# Nanobody substitutions at the surface of ferrous iron transport protein A

The target was ferrous iron transport protein A from Eggerthellaceae: MVAKDSSVGASMPQVPLAFLESGRRGVVVKVRGRDEQRRHLENLGFVAGAPVGVASHVAGDLIVEVKGTRVALSREAALKVVVAAG

The starting nanobody, numbered sequentially rather than by an antibody scheme, was: QVQLVESGGGMVQPGGSLRLSCAASGFTISRSDMSWVRRAPGKGPEWVSYIDASGTLILYADSVKGRFTISRDNAKNTLYLQMNSLKPEDTALYYCARHDYSNGYPAYWGQGTQVTVSS

The predicted pose of the binder on its target:
Amino acid sequence: MVAKDSSVGASMPQVPLAFLESGRRGVVVKVRGRDEQRRHLENLGFVAGAPVGVASHVAGDLIVEVKGTRVALSREAALKVVVAAG
Amino acid sequence: QVQLVESGGGMVQPGGSLRLSCAASGFTISRSDMSWVRRAPGKGPEWVSYIDASGTLILYADSVKGRFTISRDNAKNTLYLQMNSLKPEDTALYYCARHDYSNGYPAYWGQGTQVTVSS
């Protein structure tokens, strides 16, 4: 017997982007870090509300989709992008 | 074989403290990125805290920052989560997780330890 549905949409878990499996998607909540590095990530499209998707992991680094474009992120950079996973 | 065994959960009143432990076997904790993840009743998993292999990068979810402290004892191959100023919304099953070396996401999980915060 399948368990009854729960209120899974009541809150969205927040995780660093680096923690999402390939094929998972999320929405950027914020970018952590020093002003210069933070601005660099924001210039790449990682701004609050932006949908993002993880296309692949390569040795811990990520290829992500943001603003309709694939962007390569180091693991260090992807750890600073906080997303609401969905 | 990789195993993670969480312990230290229990029932506590709001404002109380607990320290969770995660005994690791089958791998060396100081060579792995590790996290604590929790699952509250009726909700999906919520990442709580992270420590990288070197021990120099530590991250917390905003909801626990300032109240929870992740640490480890490499000699005992054990990860800890010190939880202070506990609130009813901290009630959850708490898991220790090892991140996959190649992909970087939390891939290996223990069975969890229950934390219940209520009057």
């Amino acid at each position: 017997m399948v368990a009854k549905d729960s209120s899974v949409g009541a809150s969205m878990p927040q995780v660093p982007l680096a923690f999402l499996e390939s094929g998972r998607r999320g929405v950027v909540v914020k970018v952590r870090g020093r002003d210069e590095q933070r601005r660099h990530l924001e210039n790449l499209g990682f701004v609050a509300g932006a949908p993002v998707g993880v296309a692949s992991h390569v040795a811990g680094d990520l290829i992500v989709e943001v603003k309709g474009t694939r962007v390569a992120l180091s693991r260090e950079a992807a750890l600073k992008v906080v997303v609401a996973a969905g | 074989q990789v195993q993670l065994v969480e312990s230290g959960g229990g029932m506590v009143q709001p404002g109380g403290s607990l320290r969770l432990s995660c005994a690791a076997s089958g791998f060396t904790i100081s060579r792995s990125d590790m996290s604590w993840v929790r699952r509250a009743p009726g909700k999906g998993p919520e990442w709580v805290s992270y420590i990288d292999a070197s021990g120099t990068l530590i991250l917390y979810a905003d909801s626990v920052k300032g109240r929870f402290t992740i640490s480890r004892d490499n000699a005992k191959n054990t990860l800890y989560l010190q939880m202070n100023s506990l609130k009813p919304e901290d009630t959850a099953l708490y898991y220790c997780a090892r991140h996959d070396y190649s992909n970087g996401y939390p891939a290996y999980w223990g069975q969890g330890t229950q934390v219940t915060v209520s009057s």

All structures and effects on binding described here were computed by a prediction model, not measured in a laboratory.

## CDR3 and the surface around target Phe19

The first variant changed binder Tyr105 to Gly and Tyr108 to Trp, both in CDR3. Predicted affinity was higher, and it became the baseline. Tyr105 had rested against target Phe19 and Glu21, whereas glycine only grazed Phe19. Trp108 brushed target Val2 and Ala3, where tyrosine had found no steady partner.

The nanobody also shifted: its Tyr101 settled against target Arg75, while its Ser102 and Asn103 lost hydrogen bonds to target Gly60 and His57. Removing the ring at 105 may have let the loop reseat, though neither substitution was tested alone.

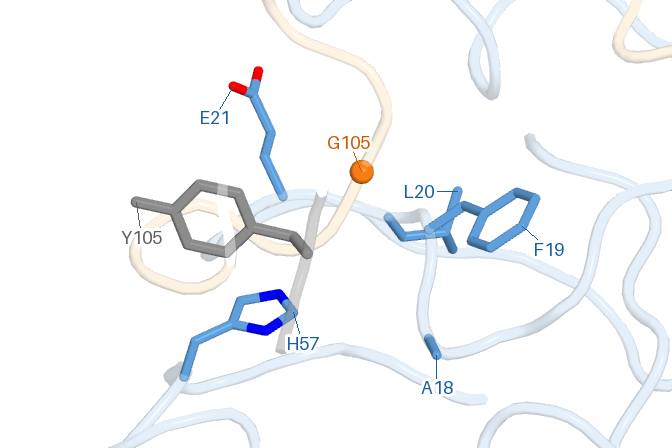
Binder Tyr105 to Gly near target Phe19 and Glu21, with the old side chain gray, the new residue orange and target residues blue. These views use one predicted model apiece and draw its polar contacts as dashes; the text counts only contacts that most of the models share.

Changing Ser35 to Lys in CDR1 and Tyr50 to Phe in CDR2 was predicted to weaken binding greatly. Ser35 had lightly touched target Phe19, and Tyr50 had lain against target Phe19 and Leu79. The variant could not be placed reliably, perhaps because a long, charged lysine suited this hydrophobic patch poorly, although the lost hydroxyl could also have mattered.

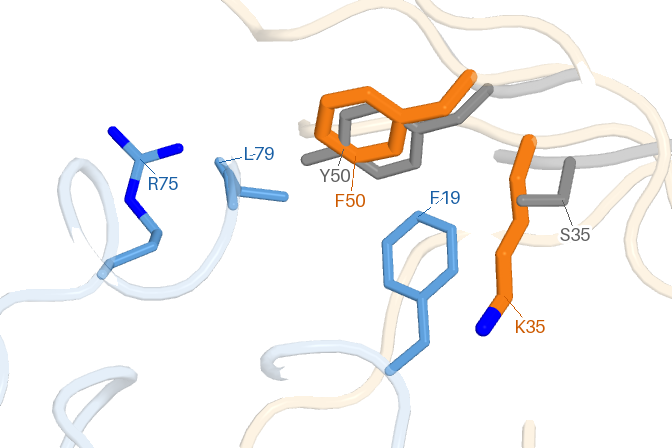
Binder Ser35 to Lys and Tyr50 to Phe beside target Phe19, Arg75 and Leu79.

With binder Gly104 to His and Trp108 to Phe, predicted affinity was far lower. Gly104 had skimmed target Ala18, Phe19, His57 and Arg75, and Trp108 the target's N-terminus. No dependable pose emerged, but so many neighbours around the glycine suggested little room for a ring.

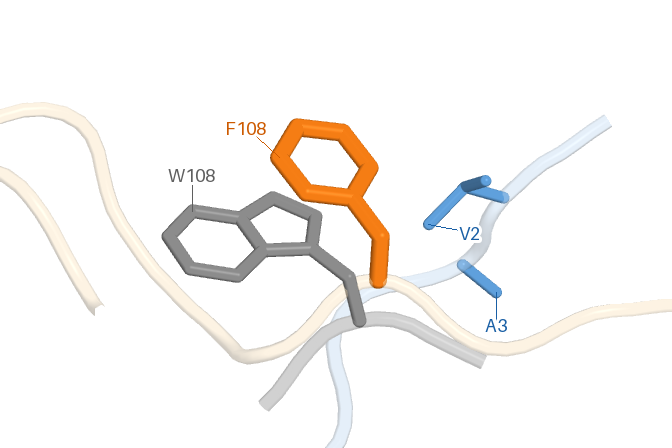
Binder Trp108 to Phe near target Val2 and Ala3, overlaid on the earlier pose.

Binder Tyr101 to Phe together with Gly104 to Glu was predicted to impair binding severely. Both original residues had touched target Arg75. In principle phenylalanine could have kept the ring contact and glutamate could have paired with the arginine, but the model found no convincing arrangement. Crowding at 104 was again a possible cause.

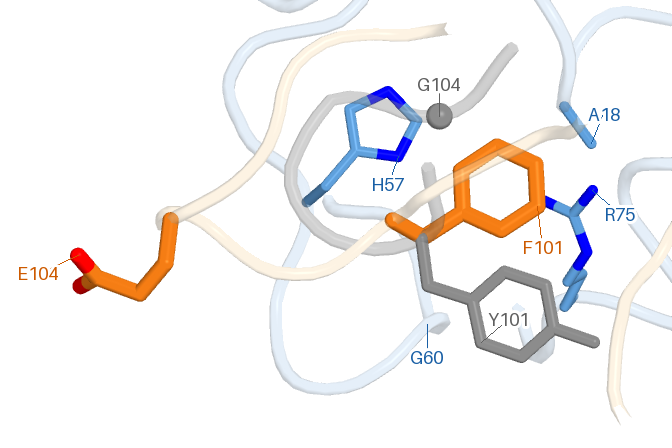
Binder Tyr101 to Phe and Gly104 to Glu near target His57 and Arg75, overlaid on the earlier pose.

## CDR3 along target Glu21 and Ser22

The next variant took binder Tyr101 to Asn and Asn103 to Leu, and its predicted affinity was lower. It gave up the ring that lay against target Arg75 and the amide that hydrogen-bonded to target Glu21. Leucine's side chain could offer no such bond, so either loss might have contributed, but the new contacts were too uncertain to read.

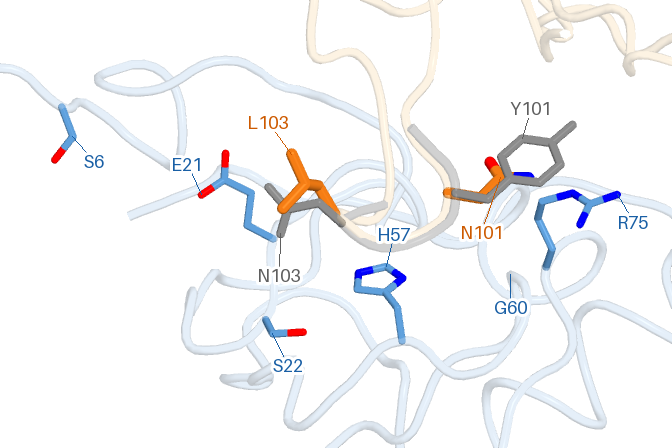
Binder Tyr101 to Asn and Asn103 to Leu with target Glu21, Ser22, His57 and Arg75.

Binder Ser102 to Arg with Ala107 to Tyr was predicted to strengthen binding, and both were carried forward. Ala107 had only brushed target Ser6, whereas the longer tyrosine hydrogen-bonded to target Glu21. Arg102, like the serine, hardly met target His57. Binder Asn103 also gained hydrogen bonds to target Ser22, and binder Tyr101 traded target Arg75 for Ala59. The added polar contacts plausibly explained the pair's advantage.

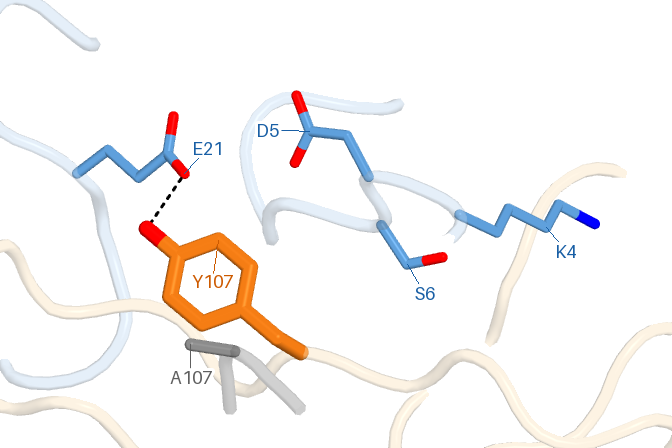
Binder Ala107 to Tyr among target Lys4, Asp5, Ser6 and Glu21.

Substituting binder Gly104 to Pro and Pro106 to Lys left predicted affinity far below the new baseline. Gly104 had lain close to target Ala18, Phe19, Leu20 and His57, and Pro106 had nestled against target Val8 and Phe19. No trustworthy complex was obtained. Proline may have restricted the turn at 104, while lysine brought a charge to a nonpolar contact.

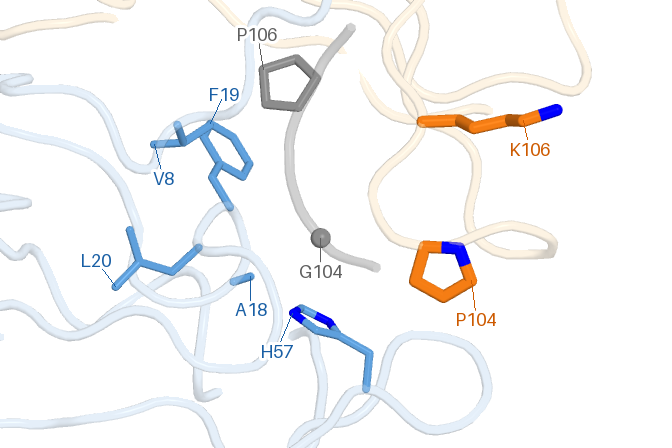
Binder Gly104 to Pro and Pro106 to Lys near target Val8, Phe19 and His57, overlaid on the earlier pose.

Binder Asn103 to Trp plus Gly105 to Asn was predicted to weaken binding sharply. In the baseline, Asn103 hydrogen-bonded to target Ser22, and Gly105 made a main-chain hydrogen bond with the backbone of target Phe19. The variant's placement was unresolved, and larger side chains may have prevented the close approach those bonds required.

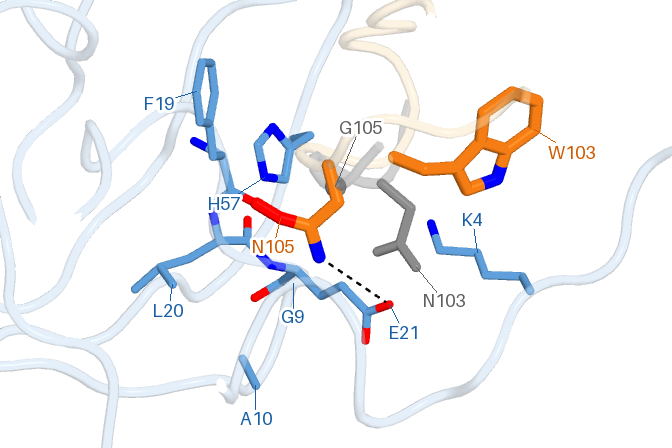
Binder Asn103 to Trp and Gly105 to Asn around target Phe19, Leu20 and Glu21.

Predicted affinity was lower after reverting binder Arg102 to Ser and changing Tyr107 to Lys. Lysine replaced the hydrogen bond to target Glu21 with a salt bridge, and position 102 stayed marginal to target His57. Binder Gln3 and Tyr101 gained contacts with target Met1 and Arg75, but binder Trp47 lost target Val15, and Asn103 lost its bonds to target Ser22. The new charge pair apparently did not make up for the losses.

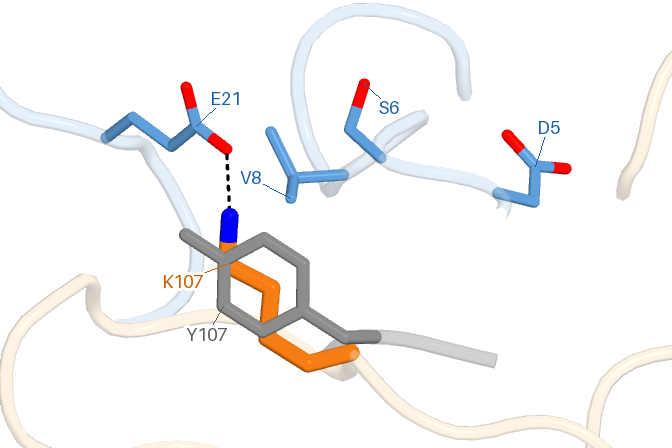
Binder Tyr107 to Lys with target Asp5, Ser6, Val8 and Glu21.

## The loop between target His57 and Val8

A variant with Leu57 to Ile in CDR2 and Gly104 to Asp in CDR3 had much lower predicted affinity. Binder Leu57 had made only a glancing contact with target Leu79, and its replacement was conservative. With no reliable pose to inspect, the likelier cause seemed to be the carboxylate introduced beside target Phe19 and Leu20.

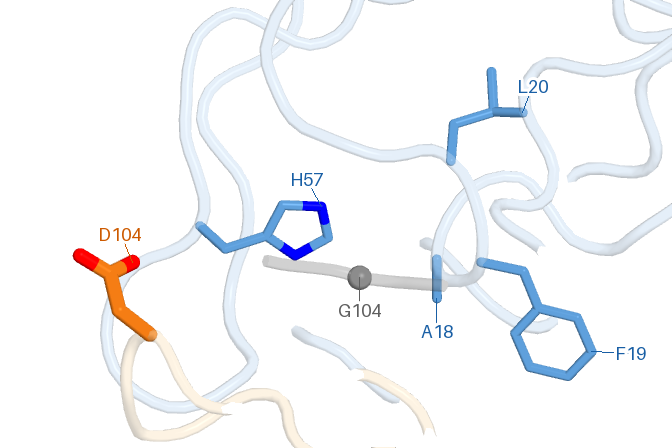
Binder Gly104 to Asp near target Ala18, Phe19, Leu20 and His57, overlaid on the earlier pose.

On its own, binder Pro106 to Leu was predicted to impair binding greatly. Proline's contacts with target Val8 and Phe19 gave way to an ill-defined complex. Hydrophobicity alone was evidently insufficient here, and leucine's branched shape may have fitted poorly.

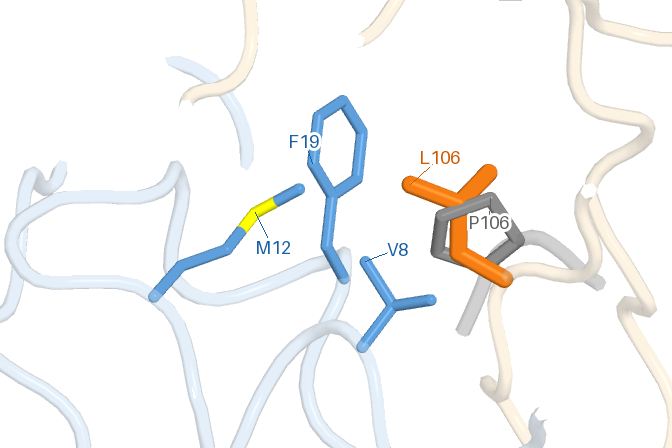
Binder Pro106 to Leu beside target Val8, Met12 and Phe19.

Pairing binder Arg102 to Lys with Pro106 to Gly gave a far lower predicted affinity. Lysine kept the charge near target His57, but glycine removed the carbons that had covered target Val8 and Phe19 and probably loosened the loop. The model could not settle on a binding mode, and the two effects were not separable.

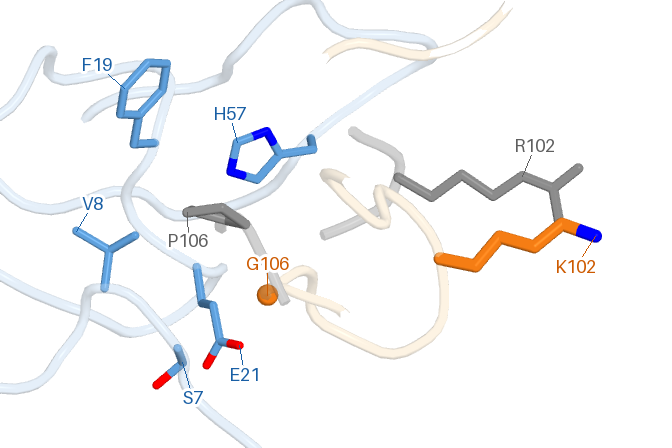
Binder Arg102 to Lys and Pro106 to Gly near target Val8, Phe19 and His57, overlaid on the earlier pose.

The single substitution of binder Arg102 to Gln was predicted to weaken binding markedly. Arginine had scarcely touched target His57, yet the glutamine variant had no well-defined pose. The contacts did not explain this, and charge alone seemed insufficient, since designs with serine here had docked.

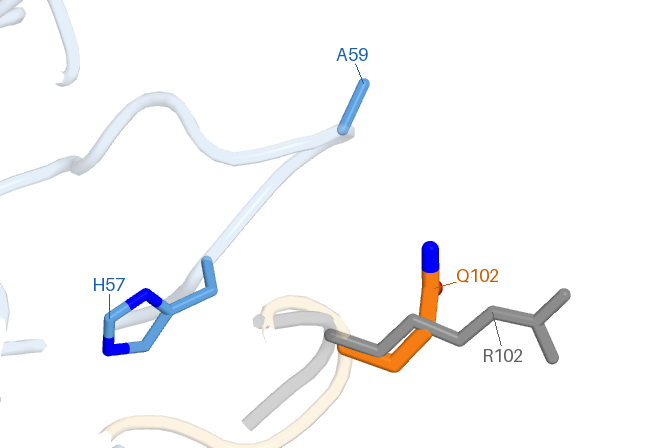
Binder Arg102 to Gln next to target His57 and Ala59.

When binder Arg102 to Gln was combined with Trp108 to His, predicted affinity was again far below the baseline. Trp108 by then lay against target Ser6 and Met12, with a backbone hydrogen bond to Ser6. A smaller ring might have covered less of that surface, but the pose was uncertain, and Gln102 alone had sufficed for a large drop.

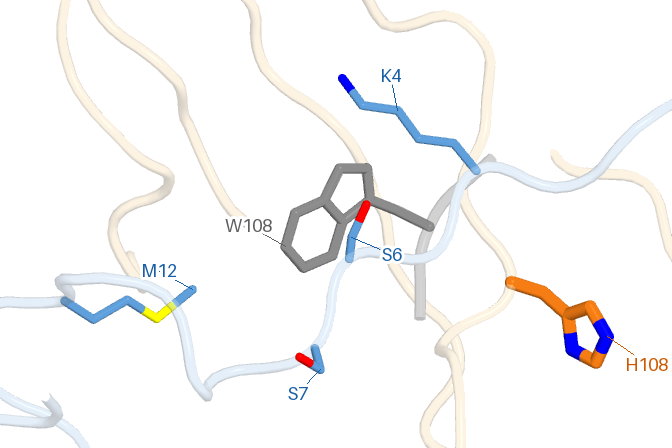
Binder Trp108 to His near target Ser6 and Met12, overlaid on the earlier pose.

## Around target Arg75 and Ala59

Asp33 to Glu in CDR1 with Asn103 to Arg in CDR3 was predicted to improve binding, and this variant became the baseline. Glu33 preserved the salt bridge to target Arg75 with a longer side chain. Arg103 gave up the hydrogen bonds to target Ser22 and only skimmed target Leu20, Glu21, Ser22 and His57. Better salt-bridge geometry was conceivable, but the contacts showed no clear reason for the gain.

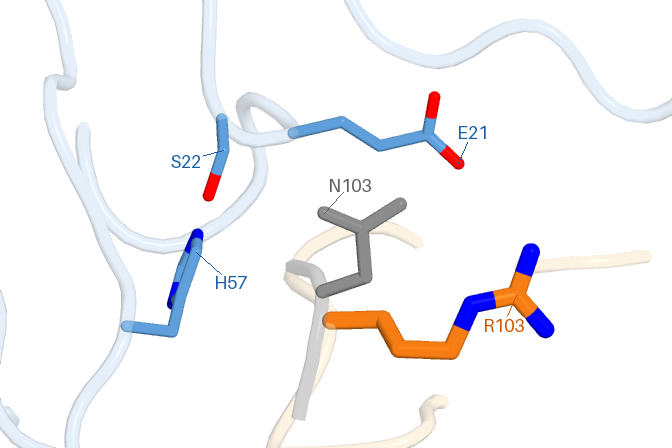
Binder Asn103 to Arg alongside target Glu21, Ser22 and His57.

Changing binder Tyr101 to Trp and Tyr107 to Arg lowered predicted affinity. In this baseline Tyr101 touched target Ala59, Gly60 and Arg75, of which tryptophan kept only Ala59. Tyr107 had leaned on target Ser6 and hydrogen-bonded to target Glu21, whereas arginine found no lasting partner despite its complementary charge. Binder Trp108 also lost target Met12, so a sparser interface was the likely cost.

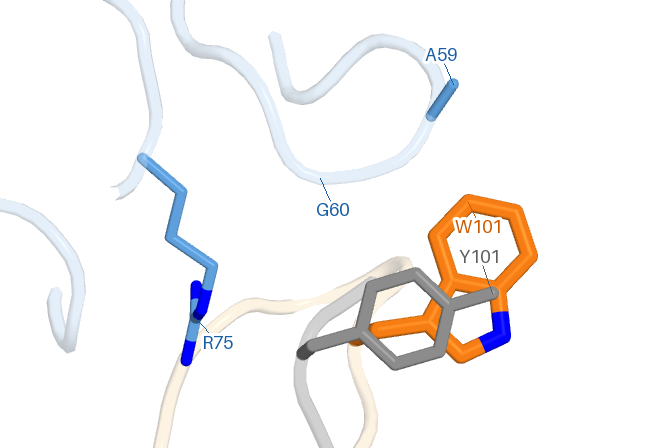
Binder Tyr101 to Trp with target Ala59, Gly60 and Arg75.

## CDR3 and the target's N-terminal segment

Binder Pro106 to Met, made alone, was predicted to strengthen binding and was kept. Proline had contacted target Val8 and Phe19. Methionine lay against target Ser7, Met12 and Phe19, and its backbone hydrogen-bonded to Ser7. Elsewhere, binder Tyr101 and Arg103 gained backbone hydrogen bonds to target His57 and Ser22. Binder Tyr107 reached target Ala3 but lost its bond to Glu21, and binder Trp108 left target Met12.

Replacing proline freed a backbone NH, but leucine, lysine and glycine had offered that too. The benefit therefore probably depended on methionine's flexible, unbranched, nonpolar side chain as well.

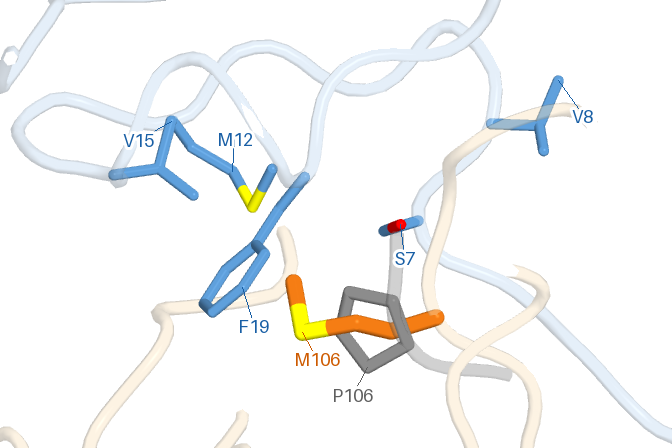
Binder Pro106 to Met among target Ser7, Val8, Met12 and Phe19.

With binder Gly104 to Asn and Tyr107 to Val, predicted affinity was much lower. Asn104 exchanged glycine's light contacts for a hydrogen bond to target Ser22, but binder Tyr101, Arg103 and Gly105 lost their backbone bonds to target His57, Ser22 and Phe19. Valine merely grazed target Ser6, where tyrosine had covered Ala3, Ser6 and Val8. The new bond seemed poor compensation for a less well seated loop.

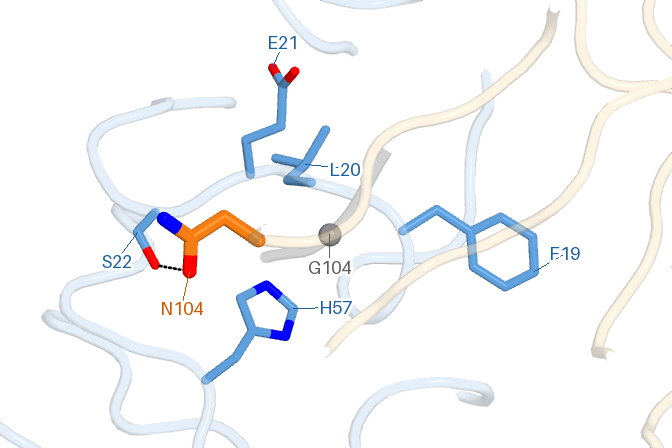
Binder Gly104 to Asn near target Phe19, Ser22 and His57.

## The interface as a whole

The best design was the Met106 variant, with a confidently modelled interface and far higher predicted affinity than the start. It carried Glu33, Arg102, Arg103, Gly105, Met106, Tyr107 and Trp108: QVQLVESGGGMVQPGGSLRLSCAASGFTISRSEMSWVRRAPGKGPEWVSYIDASGTLILYADSVKGRFTISRDNAKNTLYLQMNSLKPEDTALYYCARHDYRRGGMYWWGQGTQVTVSS

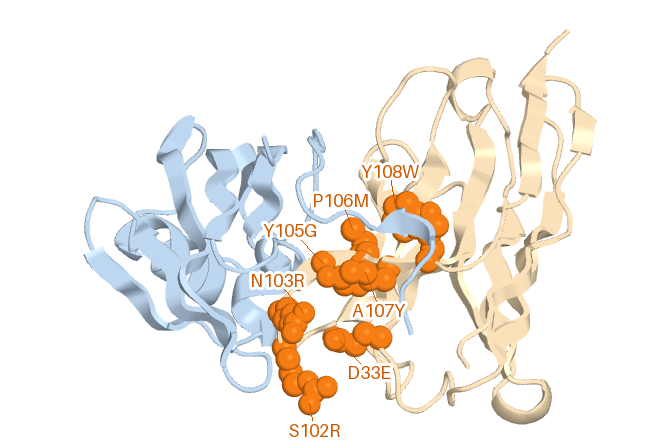
The final complex, with the target pale blue, the binder pale orange and side chains that differ from the start as orange spheres.

The predictions favored a binder that surrounded target Phe19 with aromatic and nonpolar side chains, here Trp47, Tyr50, His99 and Met106, while Tyr50 and Leu59 covered target Leu79. Complementary charges accompanied that core: binder Glu33 paired with target Arg75, binder Asp62 with target Lys30 and Arg32, and binder Arg39 with target Asp5. Many of these positions were never varied.

In CDR3, the predictions favored a backbone close enough to hydrogen-bond to the target, with glycine at 104 and 105 and methionine at 106. They also favored tyrosine at 101 against target Ala59 and Gly60, and tyrosine at 107 and tryptophan at 108 along the target's N-terminal segment. Arginines at 102 and 103 belonged to the preferred loop, although their side chains' roles remained unclear.

The clearest things to avoid were glutamine at 102 and leucine at 106, each predicted to impair binding greatly by itself. Every replacement of binder Gly104 also fared badly, and variants with lysine at 35 or with lysine, arginine or valine at 107 lost ground, though all of these carried a second substitution. An added salt bridge or hydrogen bond was not favored where the loop lost much of its existing hold on the target.